How can a binder settle on a surface where greasy and aromatic side chains lie among charged ones? Covering the first kind is usually rewarding, while taking water away from the second costs energy unless a polar partner replaces it. That is the problem at this site, formed by helices, a strand and loops of 2-amino-4-hydroxy-6-hydroxymethyldihydropteridine diphosphokinase from Lysobacter.

The target sequence is: MSATALICLGASDGPRAENLLEAGAQLLAEPGTSLAAVSGLYGDRHYLHTGDATLNLVLALDWRDPPQPQALERRFKRIEAGFGRQRDPRRRMPVPLDIDLLGALDADGPRWQPRYDPGRGYLFHGLSQLPLAPLQAALDALQRQRGFRGEDNAHGFYAYAGVGFVRRYLIERAAQLRDAGQREAG

The binder is a 123-residue nanobody, which starts as: QVQLQESGGGLVQAGGSLRLSCAASGQTFSLNVVGWFRQAPGKEREFVALIFWRRGSTYYADSVQGRFTISRDNAETTVYLQMNSLKPEDTAVYYCAASSIAIDTRAEPYNYWGQGTQVTVSS

In silico complex, binder last:
Amino acid sequence: MSATALICLGASDGPRAENLLEAGAQLLAEPGTSLAAVSGLYGDRHYLHTGDATLNLVLALDWRDPPQPQALERRFKRIEAGFGRQRDPRRRMPVPLDIDLLGALDADGPRWQPRYDPGRGYLFHGLSQLPLAPLQAALDALQRQRGFRGEDNAHGFYAYAGVGFVRRYLIERAAQLRDAGQREAG
Amino acid sequence: QVQLQESGGGLVQAGGSLRLSCAASGQTFSLNVVGWFRQAPGKEREFVALIFWRRGSTYYADSVQGRFTISRDNAETTVYLQMNSLKPEDTAVYYCAASSIAIDTRAEPYNYWGQGTQVTVSS
């Protein structure tokens, strides 16, 4: 059974948009990886004019050989560290990049990781942009269960960069990363 | 507020080179991106290149990839477009543009614009 990984990237510190785009490209550049879908870059409209909030990007990735969850988590942590992510439980630390596996998607629909609620506004907004029929059917069902609340985000979200630009950028940048890696290995 | 001033346009033979400059002034720390657009007579304005303001990542239109280079001076707020291997099809008015609200290759999100500089490439 093939499955698509649903991944959310976030950046709250530093050059947020550049970090999201580069990290997405690094994930896509991994051998045997293809892009099933991607959202635009988006942020909480409450912070539109202050620039303080997290920017997010949601990816759907397919693998020829799907990695084990632990291997995928190690890959995410390696990428986060490459953007200067440091963790210290005694202090609040900058978050230049955060990569989360939300779940897996197949023809029967999504299977969410227990810690993530797809009904949270920033997750729902990004996931809703992915043109994947079984995902959208599940989101429609979820919205019928909860949609009258309008959600925890009273201000909505804004588009920082459009889906078309993000998709083209990721594909081109991932190809560059694959070519550079081949030269270094050779 | 941000003001943009282009310079460096002119007439050049096919195969030649030009370097355009865009001097940015004002509250430039608020910018997300600076880019170049161009408009030939009778055509829609088209995207040429952009540079992310904070870290300097770049992105190019297919028609100029490998021939044009967008860059920024380290200590200044000046953005350059080095145009090599120029073709008659590159003839256009070139506009520097910037956005403090989004990053895109479409012109609509760009809220600051220069006056334009003419580039003419003769056969």
């Amino acid at each position: 059974m093939s499955a698509t990984a649903l991944i959310c990237l976030g950046a709250s510190d530093g050059p947020r948009a550049e970090n999201l785009l580069e990290a997405g490209a690094q994930l896509l550049a991994e051998p045997g990886t293809s892009l099933a879908a991607v959202s635009g870059l988006y942020g909480d409209r409450h912070y539109l004019h202050t620039g303080d909030a997290t920017l997010n990007l949601v990816l759907a990735l397919d693998w020829r050989d799907p990695p084990q969850p632990q291997a995928l988590e190690r890959r995410f942590k390696r990428i986060e560290a490459g953007f200067g992510r440091q963790r210290d439980p005694r202090r609040r630390m900058p978050v230049p990049l955060d990569i989360d596996l939300l779940g897996a998607l197949d023809a029967d629909g999504p299977r969410w990781q227990p810690r993530y609620d797809p009904g949270r506004g920033y997750l729902f907004h990004g996931l809703s942009q992915l043109p994947l029929a079984p995902l959208q059917a599940a989101l429609d069902a979820l919205q019928r269960q909860r949609g009258f609340r309008g959600e925890d985000n009273a201000h909505g979200f804004y588009a920082y960069a459009g889906v078309g630009f993000v998709r083209r950028y990721l594909i081109e940048r991932a190809a560059q990363l694959r070519d550079a890696g081949q030269r270094e290995a050779g | 507020q941000v003001q943009l001033q282009e310079s460096g346009g002119g007439l050049v033979q096919a195969g030649g080179s030009l370097r355009l400059s865009c001097a940015a002034s004002g509250q430039t720390f608020s910018l997300n991106v600076v880019g170049w657009f161009r408009q030939a007579p009778g055509k829609e304005r088209e995207f040429v290149a952009l540079i992310f303001w904070r870290r300097g990542s770049t992105y190019y239109a297919d028609s100029v990839q490998g021939r044009f280079t967008i860059s920024r001076d380290n200590a200044e707020t000046t953005v350059y477009l080095q145009m090599n291997s120029l073709k008659p099809e590159d003839t256009a008015v070139y506009y520097c543009a910037a956005s403090s609200i989004a990053i895109d290759t479409r012109a609509e999100p760009y809220n600051y614009w220069g006056q334009g500089t003419q580039v003419t490439v003769s056969s």

Residues are numbered sequentially along each chain, not by an antibody scheme, and every change is made in the binder. All structures and effects on binding here come from computation, not laboratory measurement.

Does Arg54Lys, in the binder's CDR2 loop, do anything to binding at all? Yes, it is predicted to strengthen it. The starting design cannot be placed reliably on the target, whereas this candidate can, with Lys54 against the target's Pro15. Lysine's slimmer tip may fit better there while keeping the charge, though there are no earlier contacts to compare. This becomes the best design so far.

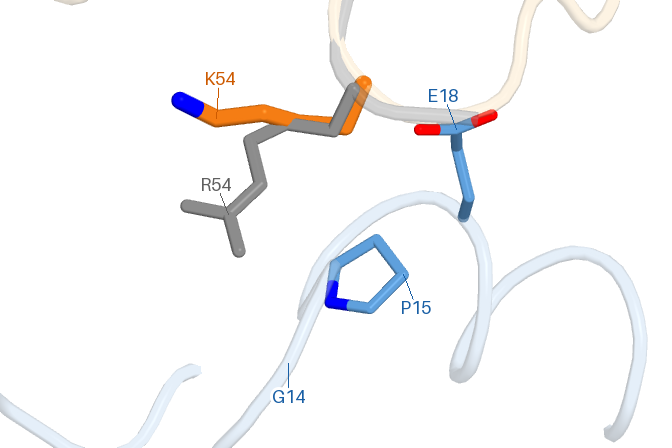
Arg54Lys near the target's Gly14, Pro15 and Glu18, with the old side chain gray, the new one orange and target residues blue. Here and below, any dashes link polar atoms that lie close in one sampled model; the text goes by what most predictions agree on, which may be fewer bonds.

What is the verdict on Leu50Phe, also in CDR2? Unfavorable: predicted binding is far weaker. Leu50 rests against the target's Phe165, but with phenylalanine the model finds no convincing arrangement of the two proteins. Aromatic rings often pair well, yet this one may be too large and rigid for the space. Leucine stays.

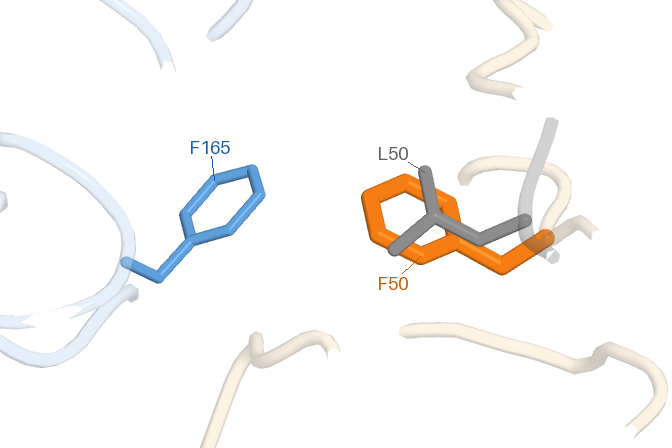
Leu50Phe beside the target's Phe165.

And Ile103Val, in CDR3? It improves predicted binding and is carried forward. Both residues form a backbone-to-backbone hydrogen bond with the target's Tyr160 and touch its Tyr160 and Phe165, while the binder's Asp104 loses a hydrogen bond to the target's Gly162 backbone. These contacts do not explain the gain, though being one carbon smaller may ease a tight fit.

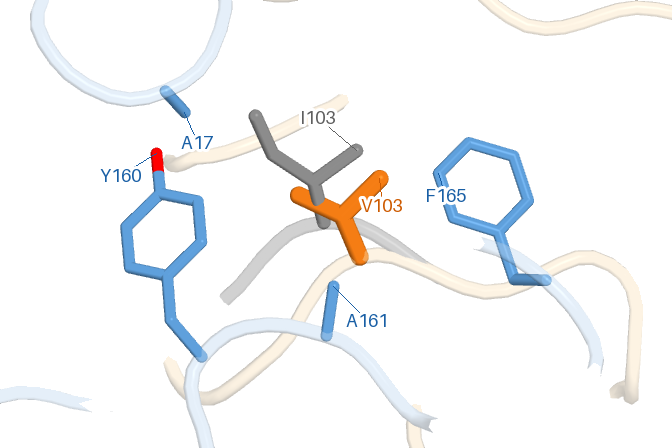
Ile103Val among the target's Ala17, Tyr160, Ala161 and Phe165.

Does Ser57Gly, in CDR2, make any difference? Yes, it weakens modelled binding, so serine stays. Ser57 lies against the target's Glu18 and hydrogen-bonds to it through both backbone and side chain, whereas glycine only grazes the target's Tyr169. The binder's Asn32 also loses its packing on the target's Tyr160, and its Thr105 a hydrogen bond to the target's Arg168. A small hydroxyl partner for the glutamate seems to steady the wider interface.

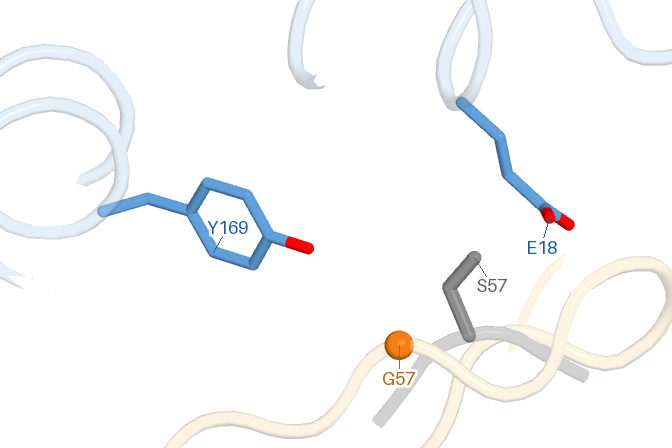
Ser57Gly with the target's Glu18 and Tyr169.

How is Arg55Gly, in the same loop, judged? Favorably: predicted binding is far stronger, and the change is kept. Glycine gives up arginine's packing on the target's Pro15 and Glu18 but retains the backbone hydrogen bond to Glu18, and the binder's Tyr59 gains a hydrogen bond to the target's Glu172. Glycine can adopt backbone angles that strain other residues, which may let the loop seat better.

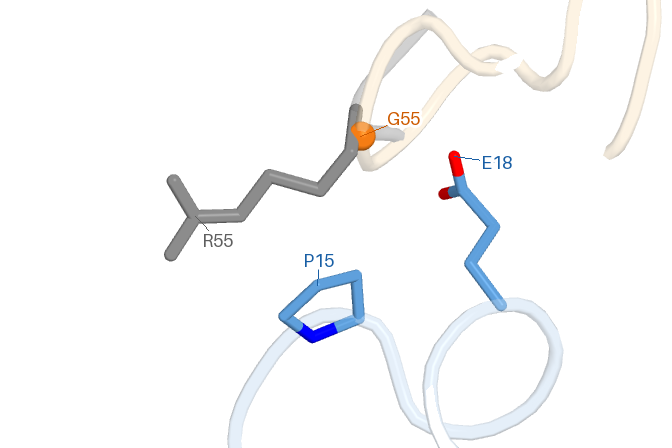
Arg55Gly beside the target's Pro15 and Glu18.

What about Ala102Met, in CDR3? It improves computed binding and joins the best design so far. Alanine scarcely reaches the target's Ala159 and Tyr160, while methionine lies against both and Ala161 as well. Its long, flexible, nonpolar side chain probably covers a stretch of strand that alanine leaves open.

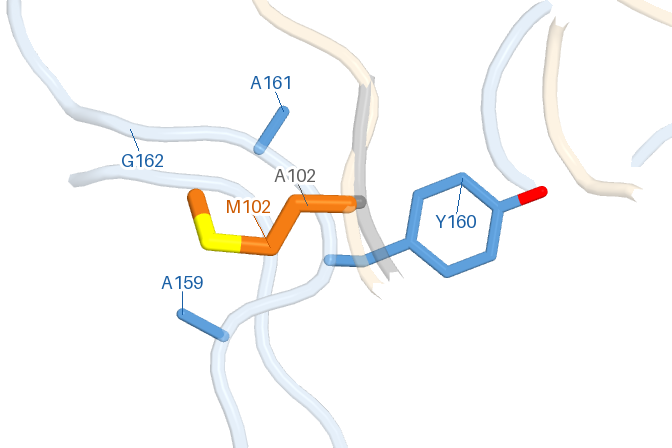
Ala102Met along the target's Ala159, Tyr160, Ala161 and Gly162.

Does Gly55Trp affect binding? Yes, it is predicted to weaken it greatly, and glycine remains. Tryptophan touches the target's Gly14, Pro15 and Glu18, but the backbone hydrogen bonds from binder positions 55 and 56 to Glu18 vanish. The binder's Leu50 also leaves the target's Phe165, and its Lys54 leaves Pro15. The bulky ring appears to gain its own contacts by displacing the loop.

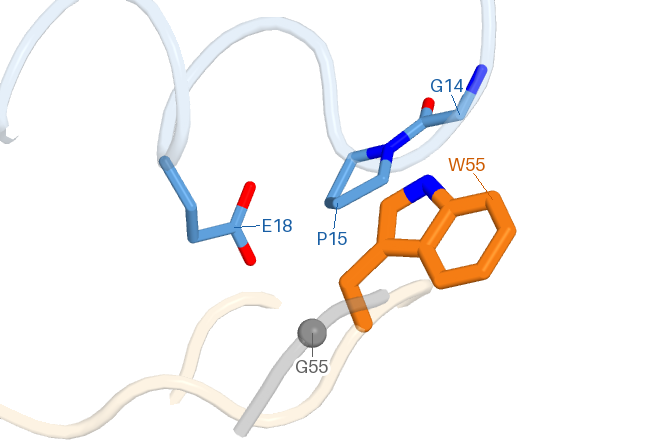
Gly55Trp near the target's Gly14, Pro15 and Glu18.

What is the verdict on Tyr59Phe, in CDR2? Indifferent: predicted binding hardly moves, so tyrosine is retained. Removing the hydroxyl costs the hydrogen bond to the target's Glu172, but the ring still sits against Phe165, Tyr169 and Glu172 and now touches Arg168 too. This suggests that the ring matters more than the hydrogen bond.

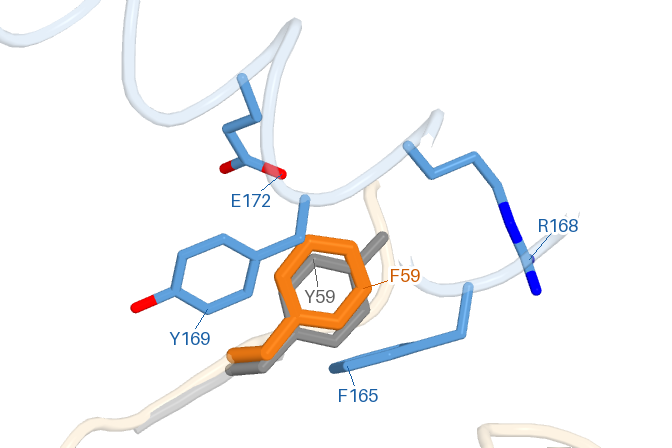
Tyr59Phe facing the target's Phe165, Arg168, Tyr169 and Glu172.

Briefly, what does Phe52Leu in CDR2 do? It severely impairs modelled binding and is dropped. Phenylalanine spans the target's Glu18, Leu21 and Phe165, while leucine reaches only Glu18. The binder's Ser57 and Thr105 also lose their packing on Glu18 and Phe165, respectively. The binder's Val103 gains contact with the target's Ala161 and a backbone hydrogen bond with Gly162, but these apparently cannot replace a ring that bridges two helices.

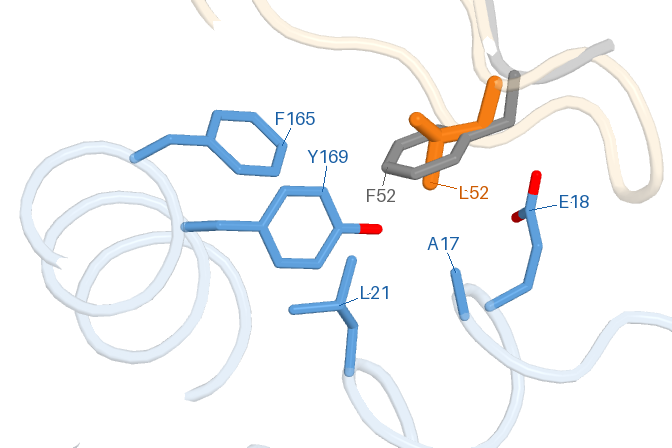
Phe52Leu among the target's Ala17, Glu18, Leu21, Phe165 and Tyr169.

Does Asn32Leu, in CDR1, do anything to binding? Yes, it is expected to weaken it, so asparagine stays. Asn32 both touches the target's Tyr160 and hydrogen-bonds to it. Leucine, similar in size but nonpolar, keeps only the touch, and the binder's Lys54 loses contact with the target's Pro15. Either loss could contribute.

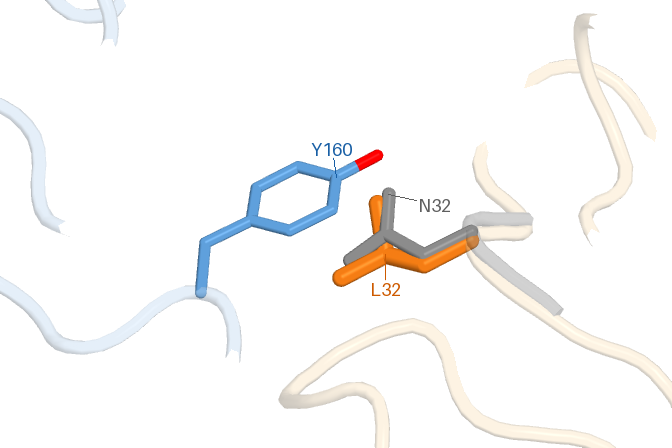
Asn32Leu beside the target's Tyr160.

How does Met102Val fare? Unfavorably: predicted binding is weaker, and methionine is kept. Valine contacts only the target's Tyr160, giving up Ala159 and Ala161. Like alanine, it is nonpolar but short, so reach along the strand seems to be what counts here.

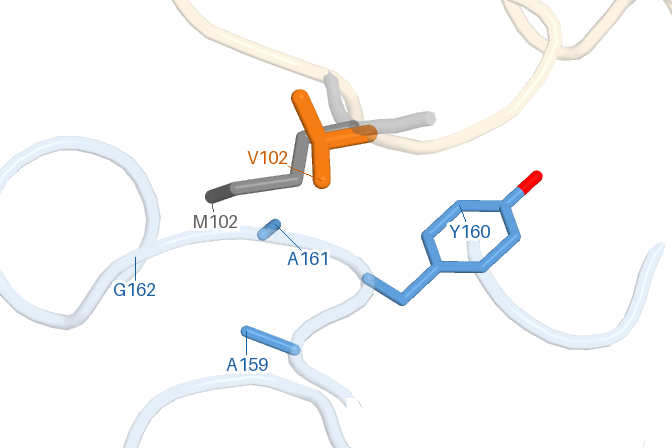
Met102Val along the target's Ala159, Tyr160, Ala161 and Gly162.

And Val103Met, next door? It sharply impairs predicted binding, so valine remains. Methionine preserves the backbone hydrogen bond with the target's Tyr160 and the packing on Tyr160 and Phe165, and even adds Ala161. The contacts alone do not account for the drop. Since valine also outperforms isoleucine, the position may suit a compact side chain, and valine's branched shape is well suited to an extended backbone.

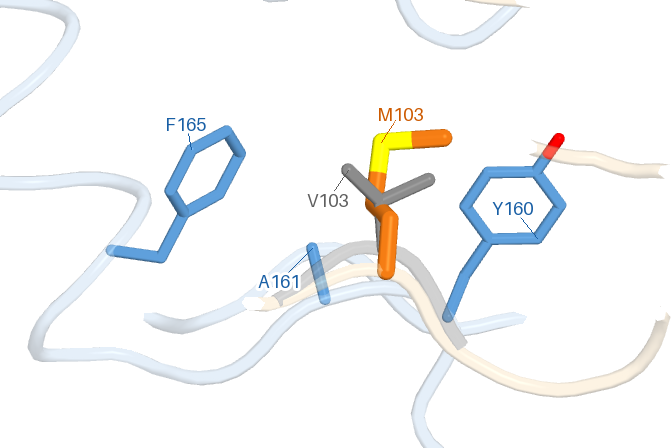
Val103Met near the target's Tyr160, Ala161 and Phe165.

Does Asn32Ile alter binding at all? Not really, it is neutral in the prediction and is not adopted. Isoleucine rests on the target's Tyr160 without asparagine's hydrogen bond, so that bond is evidently not essential. Unlike leucine, it leaves the binder's Lys54 on the target's Pro15, perhaps because its different branching fits more easily.

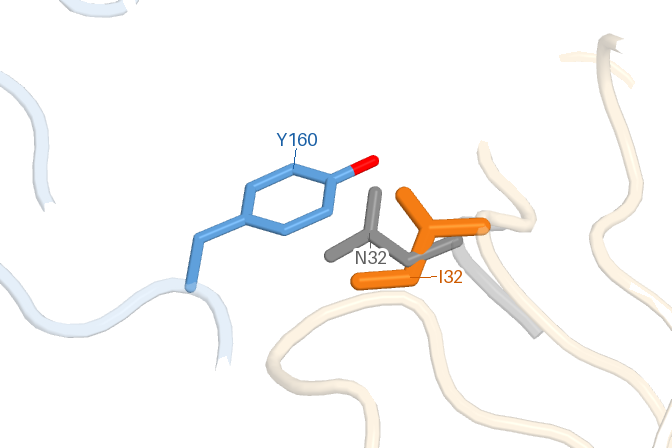
Asn32Ile beside the target's Tyr160.

What is the verdict on Tyr59Lys? Unfavorable: computed binding is far weaker, and tyrosine stays. The ring's contacts with the target's Phe165, Tyr169 and Glu172 give way to a complex the model cannot place with confidence. Lysine could in principle pair with Glu172, but a thin, charged chain is probably a poor substitute for a flat ring.

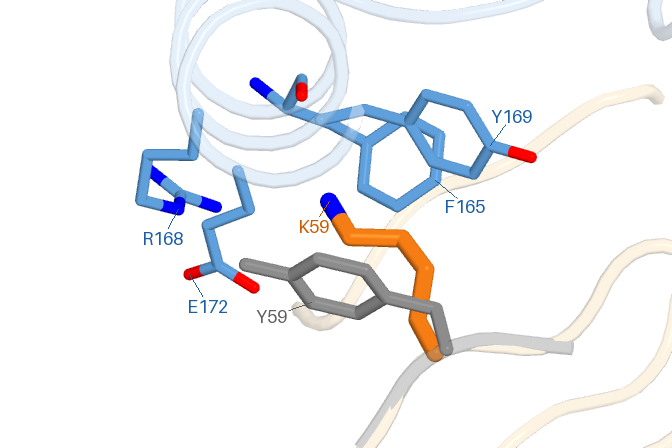
Tyr59Lys laid onto the earlier design's pose, with the target's Phe165, Arg168, Tyr169 and Glu172.

In short, what does Asn32Ala do? It impairs predicted binding and is set aside. Alanine still touches the target's Tyr160 but cannot hydrogen-bond to it. Of the replacements tried, only isoleucine holds level with asparagine, which suggests that making up for the lost bond takes nonpolar bulk of a particular shape.

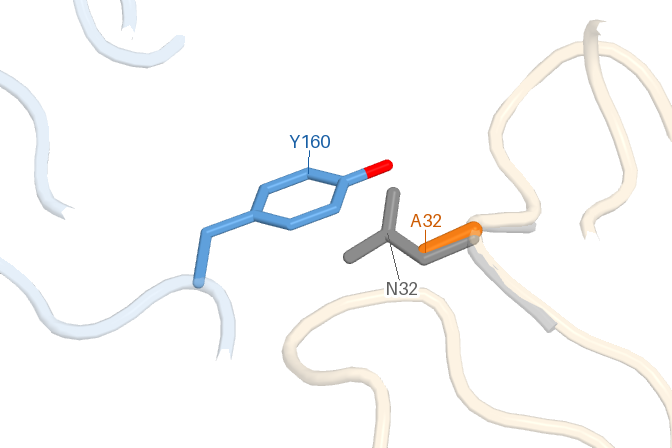
Asn32Ala beside the target's Tyr160.

Does Tyr59Glu have any effect? Yes, it greatly weakens modelled binding, and tyrosine is again retained. With the ring gone from the target's Phe165, Tyr169 and Glu172, no dependable binding arrangement emerges. Repulsion from Glu172 may contribute, but since lysine also fares badly and phenylalanine does not, losing the aromatic ring is the likelier common cause.

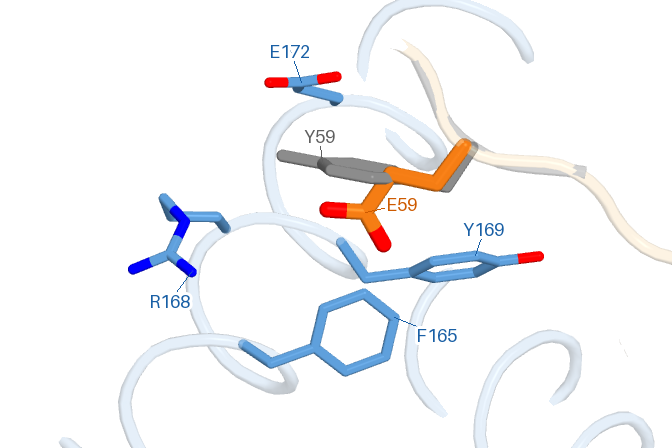
Tyr59Glu laid onto the earlier design's pose, with the target's Phe165, Arg168, Tyr169 and Glu172.

How is Gly55Asp judged? Unfavorably: predicted binding is far weaker, so glycine stays. Glycine's backbone hydrogen-bonds to the target's Glu18, whereas the aspartate candidate has no trustworthy placement. Two neighboring acids would repel, but arginine and tryptophan also trail glycine by a wide margin, so having a side chain at all may be the deeper problem.

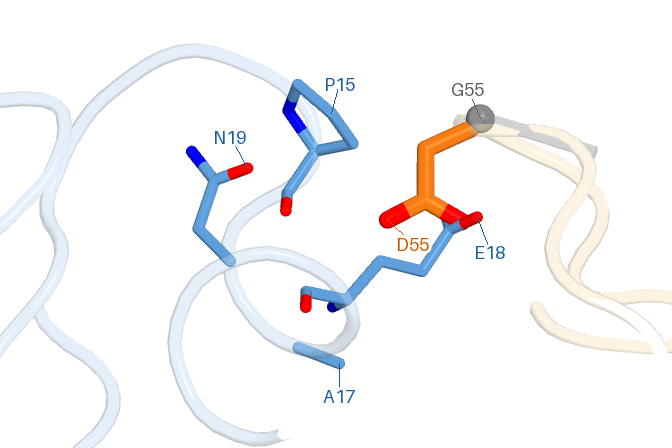
Gly55Asp laid onto the earlier design's pose, with the target's Pro15, Ala17, Glu18 and Asn19.

The best design overall therefore carries Arg54Lys, Arg55Gly, Ala102Met and Ile103Val. It has a confidently modelled interface and is predicted to bind far better than the start.

Its sequence is: QVQLQESGGGLVQAGGSLRLSCAASGQTFSLNVVGWFRQAPGKEREFVALIFWKGGSTYYADSVQGRFTISRDNAETTVYLQMNSLKPEDTAVYYCAASSIMVDTRAEPYNYWGQGTQVTVSS

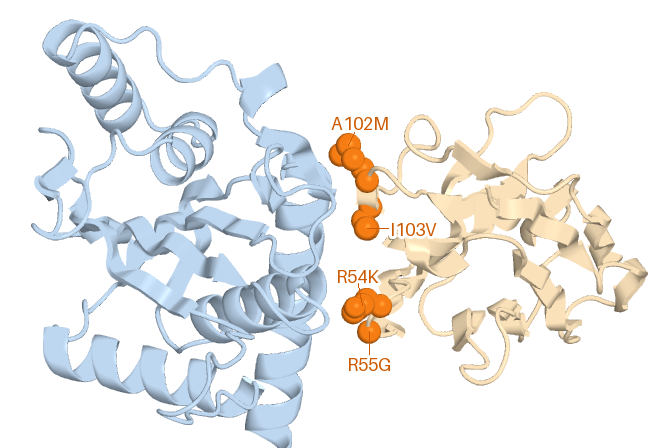
The whole final complex, with the target pale blue, the binder pale orange and the side chains that differ from the start as orange spheres.

So what does this target want from a binder? Around its Phe165, the predictions favor nonpolar side chains of well-matched size: leucine at binder position 50, phenylalanine at 52, compact valine at 103, and tyrosine or phenylalanine at 59. At its Glu18, they favor hydrogen bonds from the backbone of the binder's Gly55, Gly56 and Ser57 and from the serine hydroxyl, with Lys54 resting on the target's Pro15 nearby. Along the target's strand at Tyr160, they favor a backbone pairing from binder position 103, a long methionine at 102, and asparagine or isoleucine at 32.

The binder's Thr105 also touches the target's Phe165 and hydrogen-bonds to Arg168, and its framework Asp62 sits near the like-charged Glu172, but neither position is tested. The predictions argue against extra bulk at 50 or 103, a side chain at 55, a charge in place of the ring at 59, leucine or alanine at 32, and trimming 52, 57 or 102. They reward a fit that leaves the neighboring contacts in place, and touching more of the target does not by itself help.